# Nanobody mutations against a STAS domain-containing protein

Target, a bacterial STAS domain-containing protein: MSTRPMEKSLAAPERLDLESRTAFRRAAGEVLDLLAEGAGRLVIDLSGTRSVDSAGLGALMLIQRKAAERRQTVCLRGANEELRFLLVLTKLDDLFELETGVS

Starting nanobody, numbered sequentially rather than by an antibody scheme: QVQLVESGGGLVQAGGSLRLSCAASGFTGPPAAEAWFRRAPGKEREFVAAIYVRGGPLYYADSVKGRFTISRDHAKNTVSLQMNSLRPEDTAVYYCAAIQRERDPDGGLEIDLYWGQGTRVTVSA

This is the structural model for those sequences.
Amino acid sequence: MSTRPMEKSLAAPERLDLESRTAFRRAAGEVLDLLAEGAGRLVIDLSGTRSVDSAGLGALMLIQRKAAERRQTVCLRGANEELRFLLVLTKLDDLFELETGVS
Amino acid sequence: QVQLVESGGGLVQAGGSLRLSCAASGFTGPPAAEAWFRRAPGKEREFVAAIYVRGGPLYYADSVKGRFTISRDHAKNTVSLQMNSLRPEDTAVYYCAAIQRERDPDGGLEIDLYWGQGTRVTVSA
């Protein structure tokens, strides 16, 4: 019997927008399905992400909702200044762990 | 249809002042927050200042604290950015942004993010 992983990382696309959101949500959902329920942690690596629009923010929220239903956490790593302030201004920062790209 | 239209950009000498305005239309209710961002040539867009429409803390980038002031006129549905003591490094296209937050009936949260087309500010040495 394999032990479910406690943490996995997923790179976000360069542009997290209407064009990329469906594939990104699917990839994130598959990672959440593999992670330990009740304890698993998905790290979304935003260090290569240059832009996020409303559809991209919506995708992040839907990923967080799935994680919350499974009692998992979502970490956003390496978000640029624009995205960090958008998360604060939308009060989405309460839903995610935020990390710099340094650790 | 939501529209944000910036105005007030132009050419100014270092040490001068400009006031940017952003007129918002087409919202069914007031946005949760409004902000200014800027993009200098060859750089990524960066945060400048933000205000919550119904009260809350004001936010400023460290590079503009003490020089820029964000304010909102609720009657005109207009957000403004007063820019004093301008420096050549403030040269950029300035964008207005508006953020709406809505909860749907099943407890989900919907975020709508709107951007204006930008107004150019050039600060000459």

All structures, and all judgments of whether a mutation strengthens, weakens or preserves binding, are computed rather than measured.

## Y59F/R101L/I111V

Carrying Y59F/R101L/I111V, the binder is predicted to bind more weakly than its parent, the starting design. In the parent, Tyr59 lies against target Phe85, Val88 and Leu89, Arg101 hydrogen-bonds to the backbone of target Thr90, and Ile111 meets target Met61, Thr90 and Leu92. The candidate gives up a hydroxyl, a charged donor and a methylene, but has no reliable pose to show which loss matters.

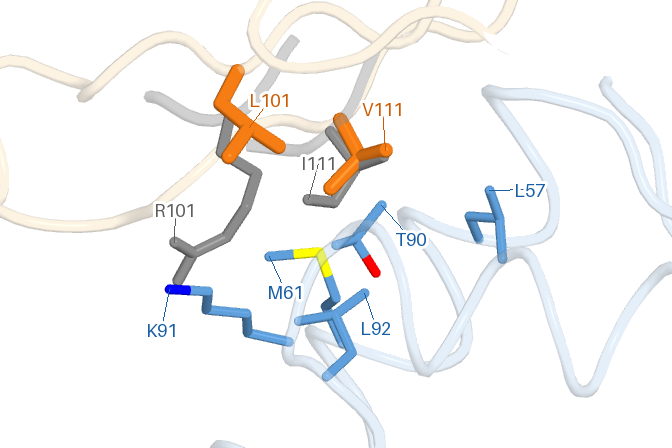
I111V and R101L near target Met61, Thr90, Lys91 and Leu92, with old side chains gray, new ones orange and target residues blue. These views use one predicted model apiece and draw its polar contacts as dashes; some don't hold up in repeat predictions, and the text doesn't count them.

## L113S

L113S on the target: a large predicted impairment. The parent's Leu113, in CDR3, rests on target Leu86 and makes a backbone hydrogen bond to target Ser54. Serine could still offer that bond, so lost nonpolar bulk is a plausible cause, though the candidate's placement is uncertain.

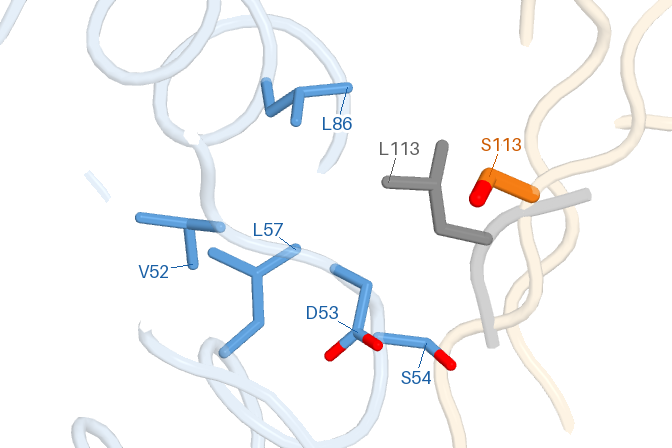
L113S beside target Ser54, Leu57 and Leu86.

## A35L

Given A35L, the model expects greatly diminished binding. Binder Ala35, in CDR1, only grazes target Leu89. No dependable complex emerges with leucine, which may need more room than this position offers.

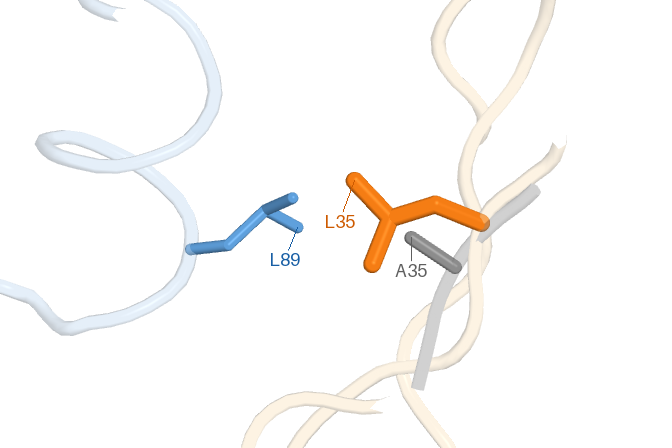
A35L beside target Leu89.

## Y52N

Predicted binding with Y52N worsens. The parent's Tyr52, in CDR2, hydrogen-bonds to the backbone of target Val88 and leans on target Leu89 and Lys91. The shorter, polar asparagine probably cannot do both, although its own contacts are unresolved.

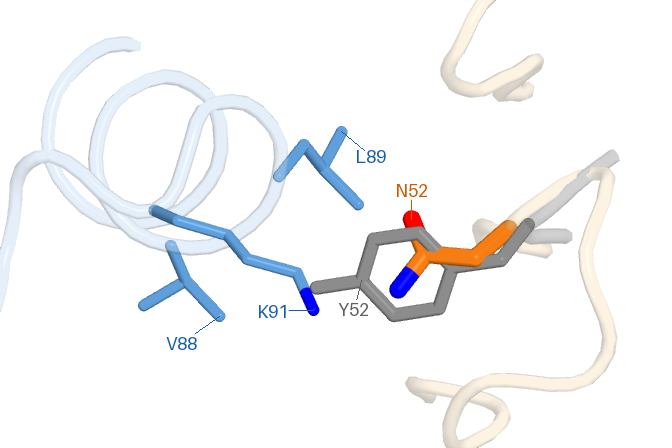
Y52N near target Val88, Leu89 and Lys91.

## E34M

The mutation modeled here is E34M, and it appears to leave binding about the same. Neither side chain at this CDR1 position touches the target consistently, which may explain the tolerance. Binder Ala33 loses its contact with target Leu89, and the parent is kept.

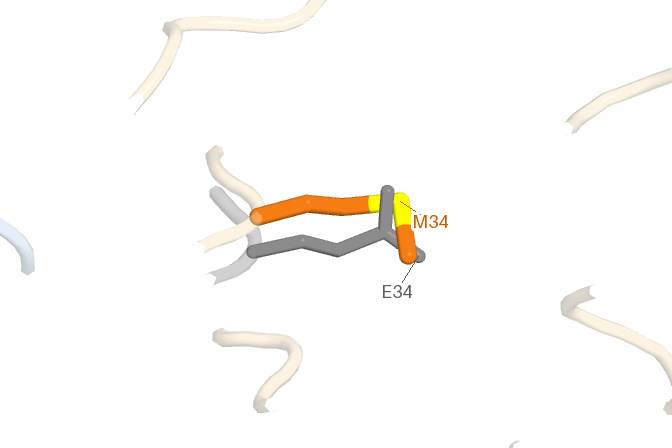
E34M, with no target residue close enough to draw.

## Y52W/I99L/R101T

In the Y52W/I99L/R101T candidate, the predicted interaction is greatly weakened. The parent's Tyr52 and Arg101 bond to the target backbone at Val88 and Thr90, while its Ile99 sits against target Leu89 and Thr90. Replacing both donors may undo this anchoring, but the pose is unclear and no single mutation can be blamed.

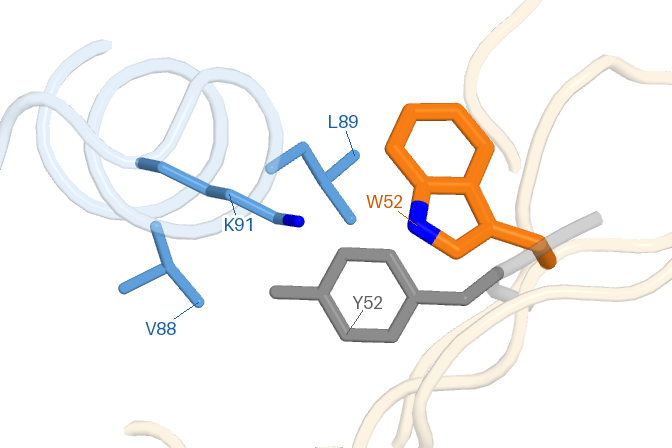
Y52W near target Val88, Leu89 and Lys91.

## Y52L

Carrying Y52L, the binder forms a weaker predicted interaction than the parent and cannot be placed with confidence. Leucine is hydrophobic, but like asparagine it lacks the ring and reach of binder Tyr52. Losing the bond to target Val88 may be costly in the parent's pose.

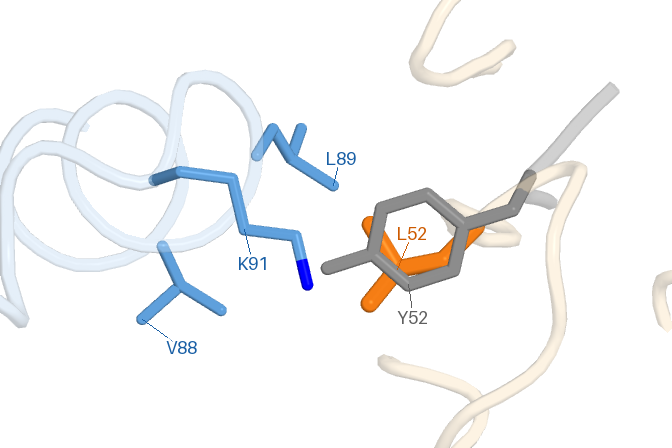
Y52L near target Val88, Leu89 and Lys91.

## Y59M/G108K/I111E

Y59M/G108K/I111E on the target: a severe predicted impairment. The parent's Tyr59 covers target Phe85, Val88 and Leu89, its Gly108 brushes target Arg65, and its Ile111 meets target Met61 and Leu92. Lysine near arginine, glutamate against nonpolar residues or the lost ring could each hurt, and there is no trustworthy pose to consult.

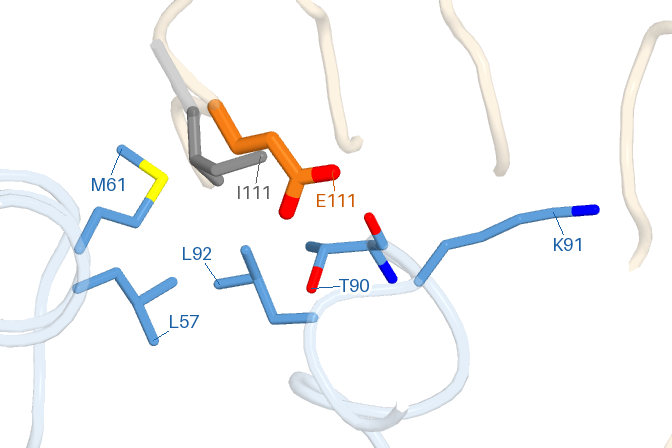
I111E laid onto the parent's pose, near target Met61, Thr90 and Leu92.

## I99M/I111F/L113Y

Given I99M/I111F/L113Y, the model expects much weaker binding. The parent's Ile99, Ile111 and Leu113 put aliphatic side chains against target Leu89, Met61 and Leu86, respectively. Two added rings and a longer chain might crowd CDR3, but the new arrangement is undetermined.

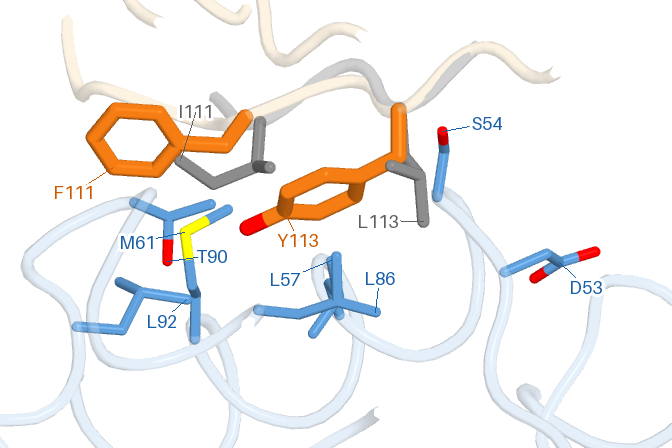
I111F and L113Y laid onto the parent's pose, near target Ser54, Met61, Leu86 and Thr90.

## A50M

Predicted binding with A50M worsens sharply. Binder Ala50, in CDR2, already reaches target Leu89 with only a methyl group. Methionine yields no convincing pose, plausibly because it overfills a tight space.

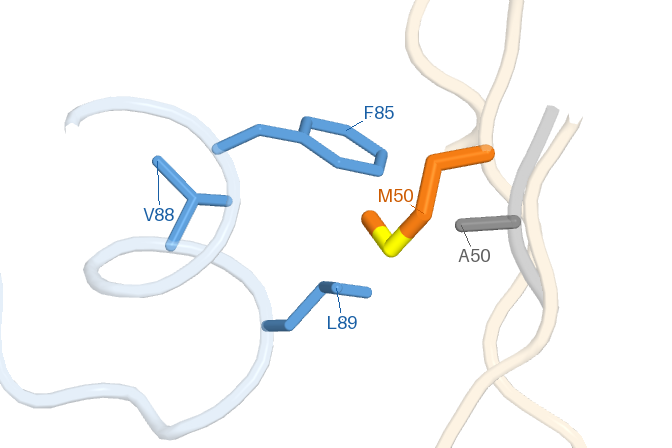
A50M near target Phe85, Val88 and Leu89.

## P30I/Y52I/L113Y

The candidate modeled here is P30I/Y52I/L113Y, and it appears to enhance binding greatly. It becomes the parent. Binder Ile52 gives up tyrosine's hydrogen bond and settles against target Phe85 and Val88, a nonpolar helical surface suited to its branched chain. Binder Tyr113 only skims target Glu82 and Leu86 and lacks the earlier bond to target Ser54. Binder position 30 makes no lasting contact before or after.

The whole pose shifts. Binder Ala33 gains target Phe85, binder Phe47 gains target Glu82, and binder Glu44 forms a salt bridge with target Arg15. Binder Glu46 no longer sits near the like-charged target Glu81. In exchange, binder Phe37 leaves target Leu86 and binder Arg45 loses its salt bridge with target Glu82. The gain may come from this repositioning, and cannot be assigned to any one mutation.

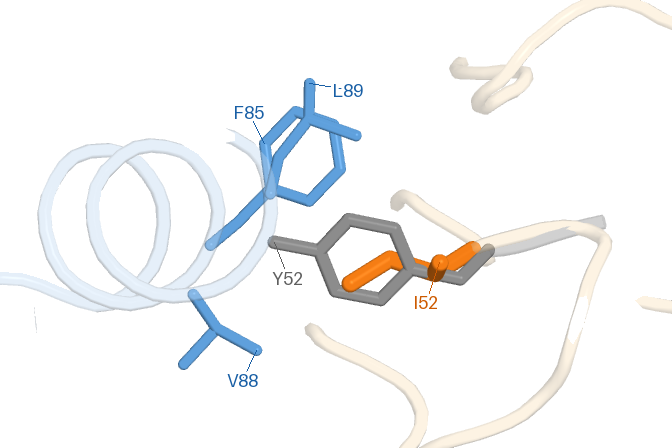
Y52I near target Phe85, Val88 and Leu89, with the old binder laid onto the new pose.

## A50K/Y59W/Y113Q

In the A50K/Y59W/Y113Q candidate, the computed interaction is far weaker than the new parent's. That parent's Ala50 and Tyr59 both press on target Phe85, while its Tyr113 lightly touches target Glu82 and Leu86. Burying a long, charged lysine is one plausible problem, echoing A50M, but it is not isolated and the pose is unreliable.

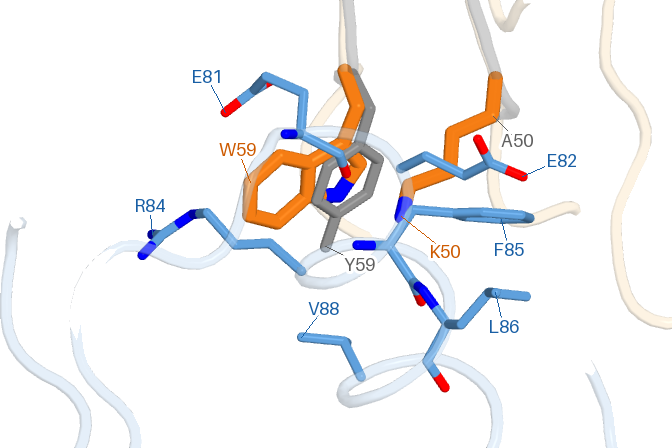
Y59W and A50K laid onto the parent's pose, near target Arg84, Phe85 and Val88.

## G108L/L109H/I111V

Carrying G108L/L109H/I111V, the binder is predicted to bind far more weakly than the parent. The parent's Gly108 grazes target Met61, its Leu109 fits against target Met61, Thr90 and Leu92, and its Ile111 contacts target Thr90 and bonds through its backbone to target Ser54. In the candidate the pose moves, all three positions lack steady contact, and binder Lys65 leaves target Glu81. This patch seems to favor the original aliphatic loop.

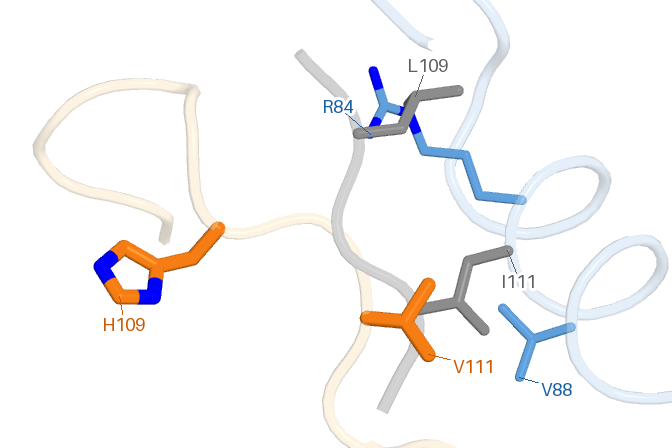
I111V and L109H with target Arg84 and Val88, the old binder laid onto the new pose.

## A33L/I52Y/Y59R

A33L/I52Y/Y59R on the target: a large predicted impairment. The parent's Ala33, Ile52 and Tyr59 surround target Phe85, and its Tyr59 also meets target Arg84. Extra bulk could crowd the phenylalanine, and the new arginine could repel target Arg84, but no firm pose confirms either idea.

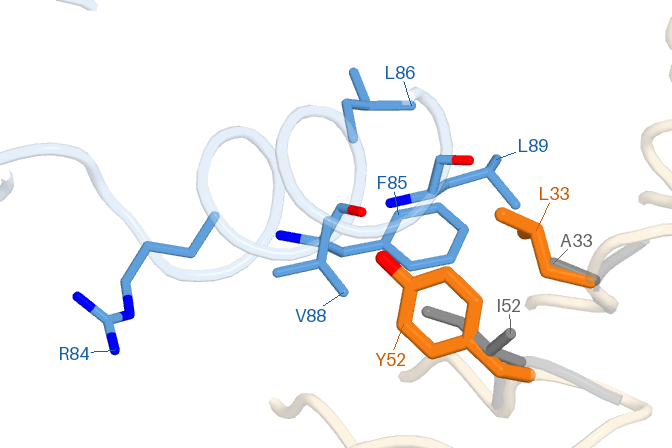
I52Y and A33L laid onto the parent's pose, near target Phe85, Val88 and Leu89.

## E110V

Given E110V, the model expects essentially unaltered binding. Glutamate and valine at this CDR3 position both make only glancing contact with target Ser54, so the charge seems to matter little. The mutation is not carried forward.

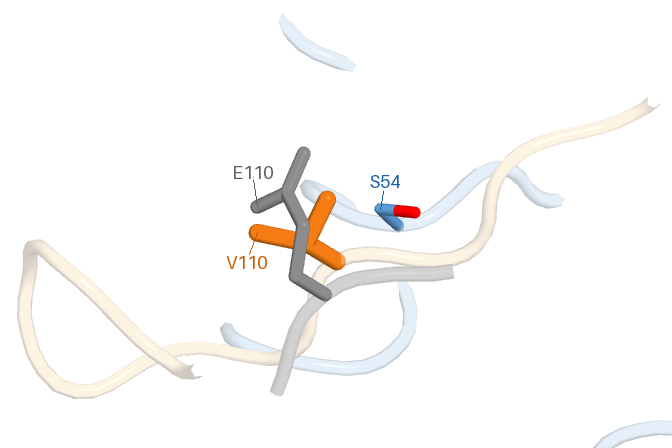
E110V beside target Ser54.

## L58F

Predicted binding with L58F holds. Binder Leu58, in CDR2, just reaches target Glu81, and phenylalanine makes no persistent contact. The position looks peripheral, and the parent stays.

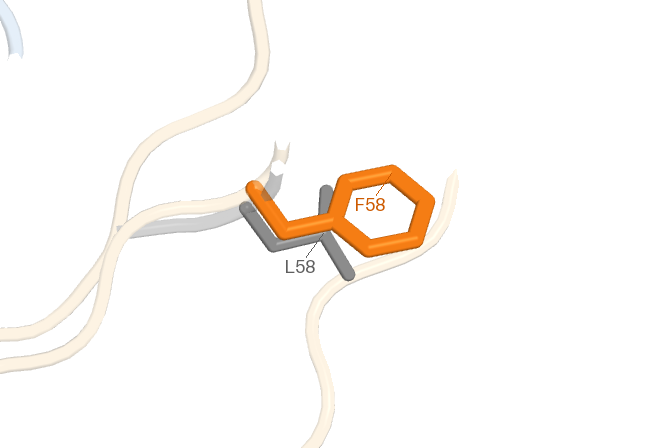
L58F, with no target residue close enough to draw.

## R101V

The mutation modeled here is R101V, and it appears to enhance binding, so it is kept. In the parent, Arg101 of CDR3 hydrogen-bonds to the backbone of target Leu89. Valine instead nestles against target Leu89 and Thr90.

Other arginines take up the polar role: binder Arg54 bonds to the backbone of target Val88 and lies along target Lys91, and binder Arg103 bonds to the backbone of target Thr90. These gains apparently outweigh binder Leu109 leaving target Leu92 and binder Ile111 losing its bond to target Ser54.

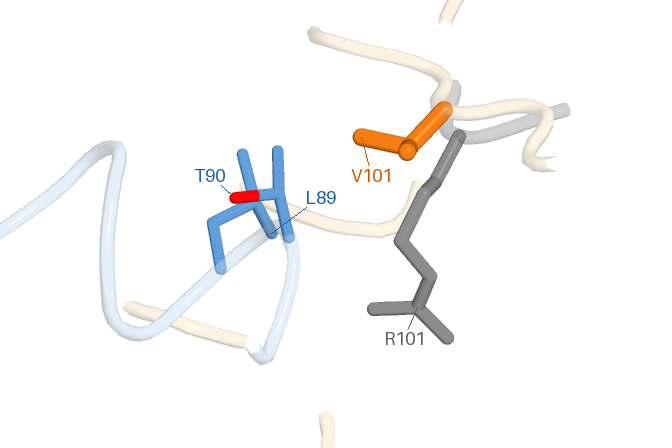
R101V beside target Leu89 and Thr90.

## P30I/Y52I/R101V/L113Y

The best design overall carries P30I/Y52I/R101V/L113Y. Its interface is modeled with confidence, and its predicted binding is far better than that of the starting design.

Final sequence: QVQLVESGGGLVQAGGSLRLSCAASGFTGIPAAEAWFRRAPGKEREFVAAIIVRGGPLYYADSVKGRFTISRDHAKNTVSLQMNSLRPEDTAVYYCAAIQVERDPDGGLEIDYYWGQGTRVTVSA

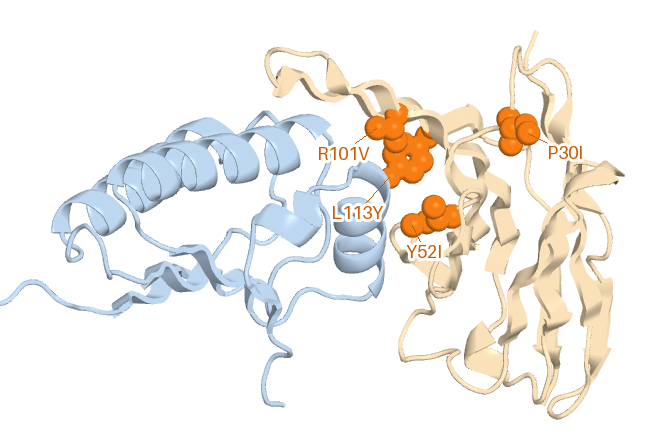
The final complex, with the target pale blue, the binder pale orange and the P30I/Y52I/R101V/L113Y side chains as orange spheres.

The predictions favor close nonpolar coverage of target Phe85, Val88, Leu89 and Thr90. The binder supplies it with small Ala33 and Ala50, branched Ile52, Ile99 and Val101, and aromatic Tyr59. Its aliphatic Leu109 extends the coverage to target Leu57 and Met61, and its Ile111 to target Ser54.

Polar contacts are favored around this core. Binder Arg54 and Arg103 donate hydrogen bonds to the target backbone from Val88 to Thr90. In the binder's framework, Glu44 pairs with target Arg15, the Tyr60 backbone bonds to target Glu81, and Phe37 and Phe47 rest on target Glu82.

In the starting pose, the predictions disfavor bulk at binder positions 35 and 50, serine at 113, and asparagine or leucine at 52. Combined mutations also argue, less directly, against charged or polar replacements at binder positions 50, 59, 109 and 111.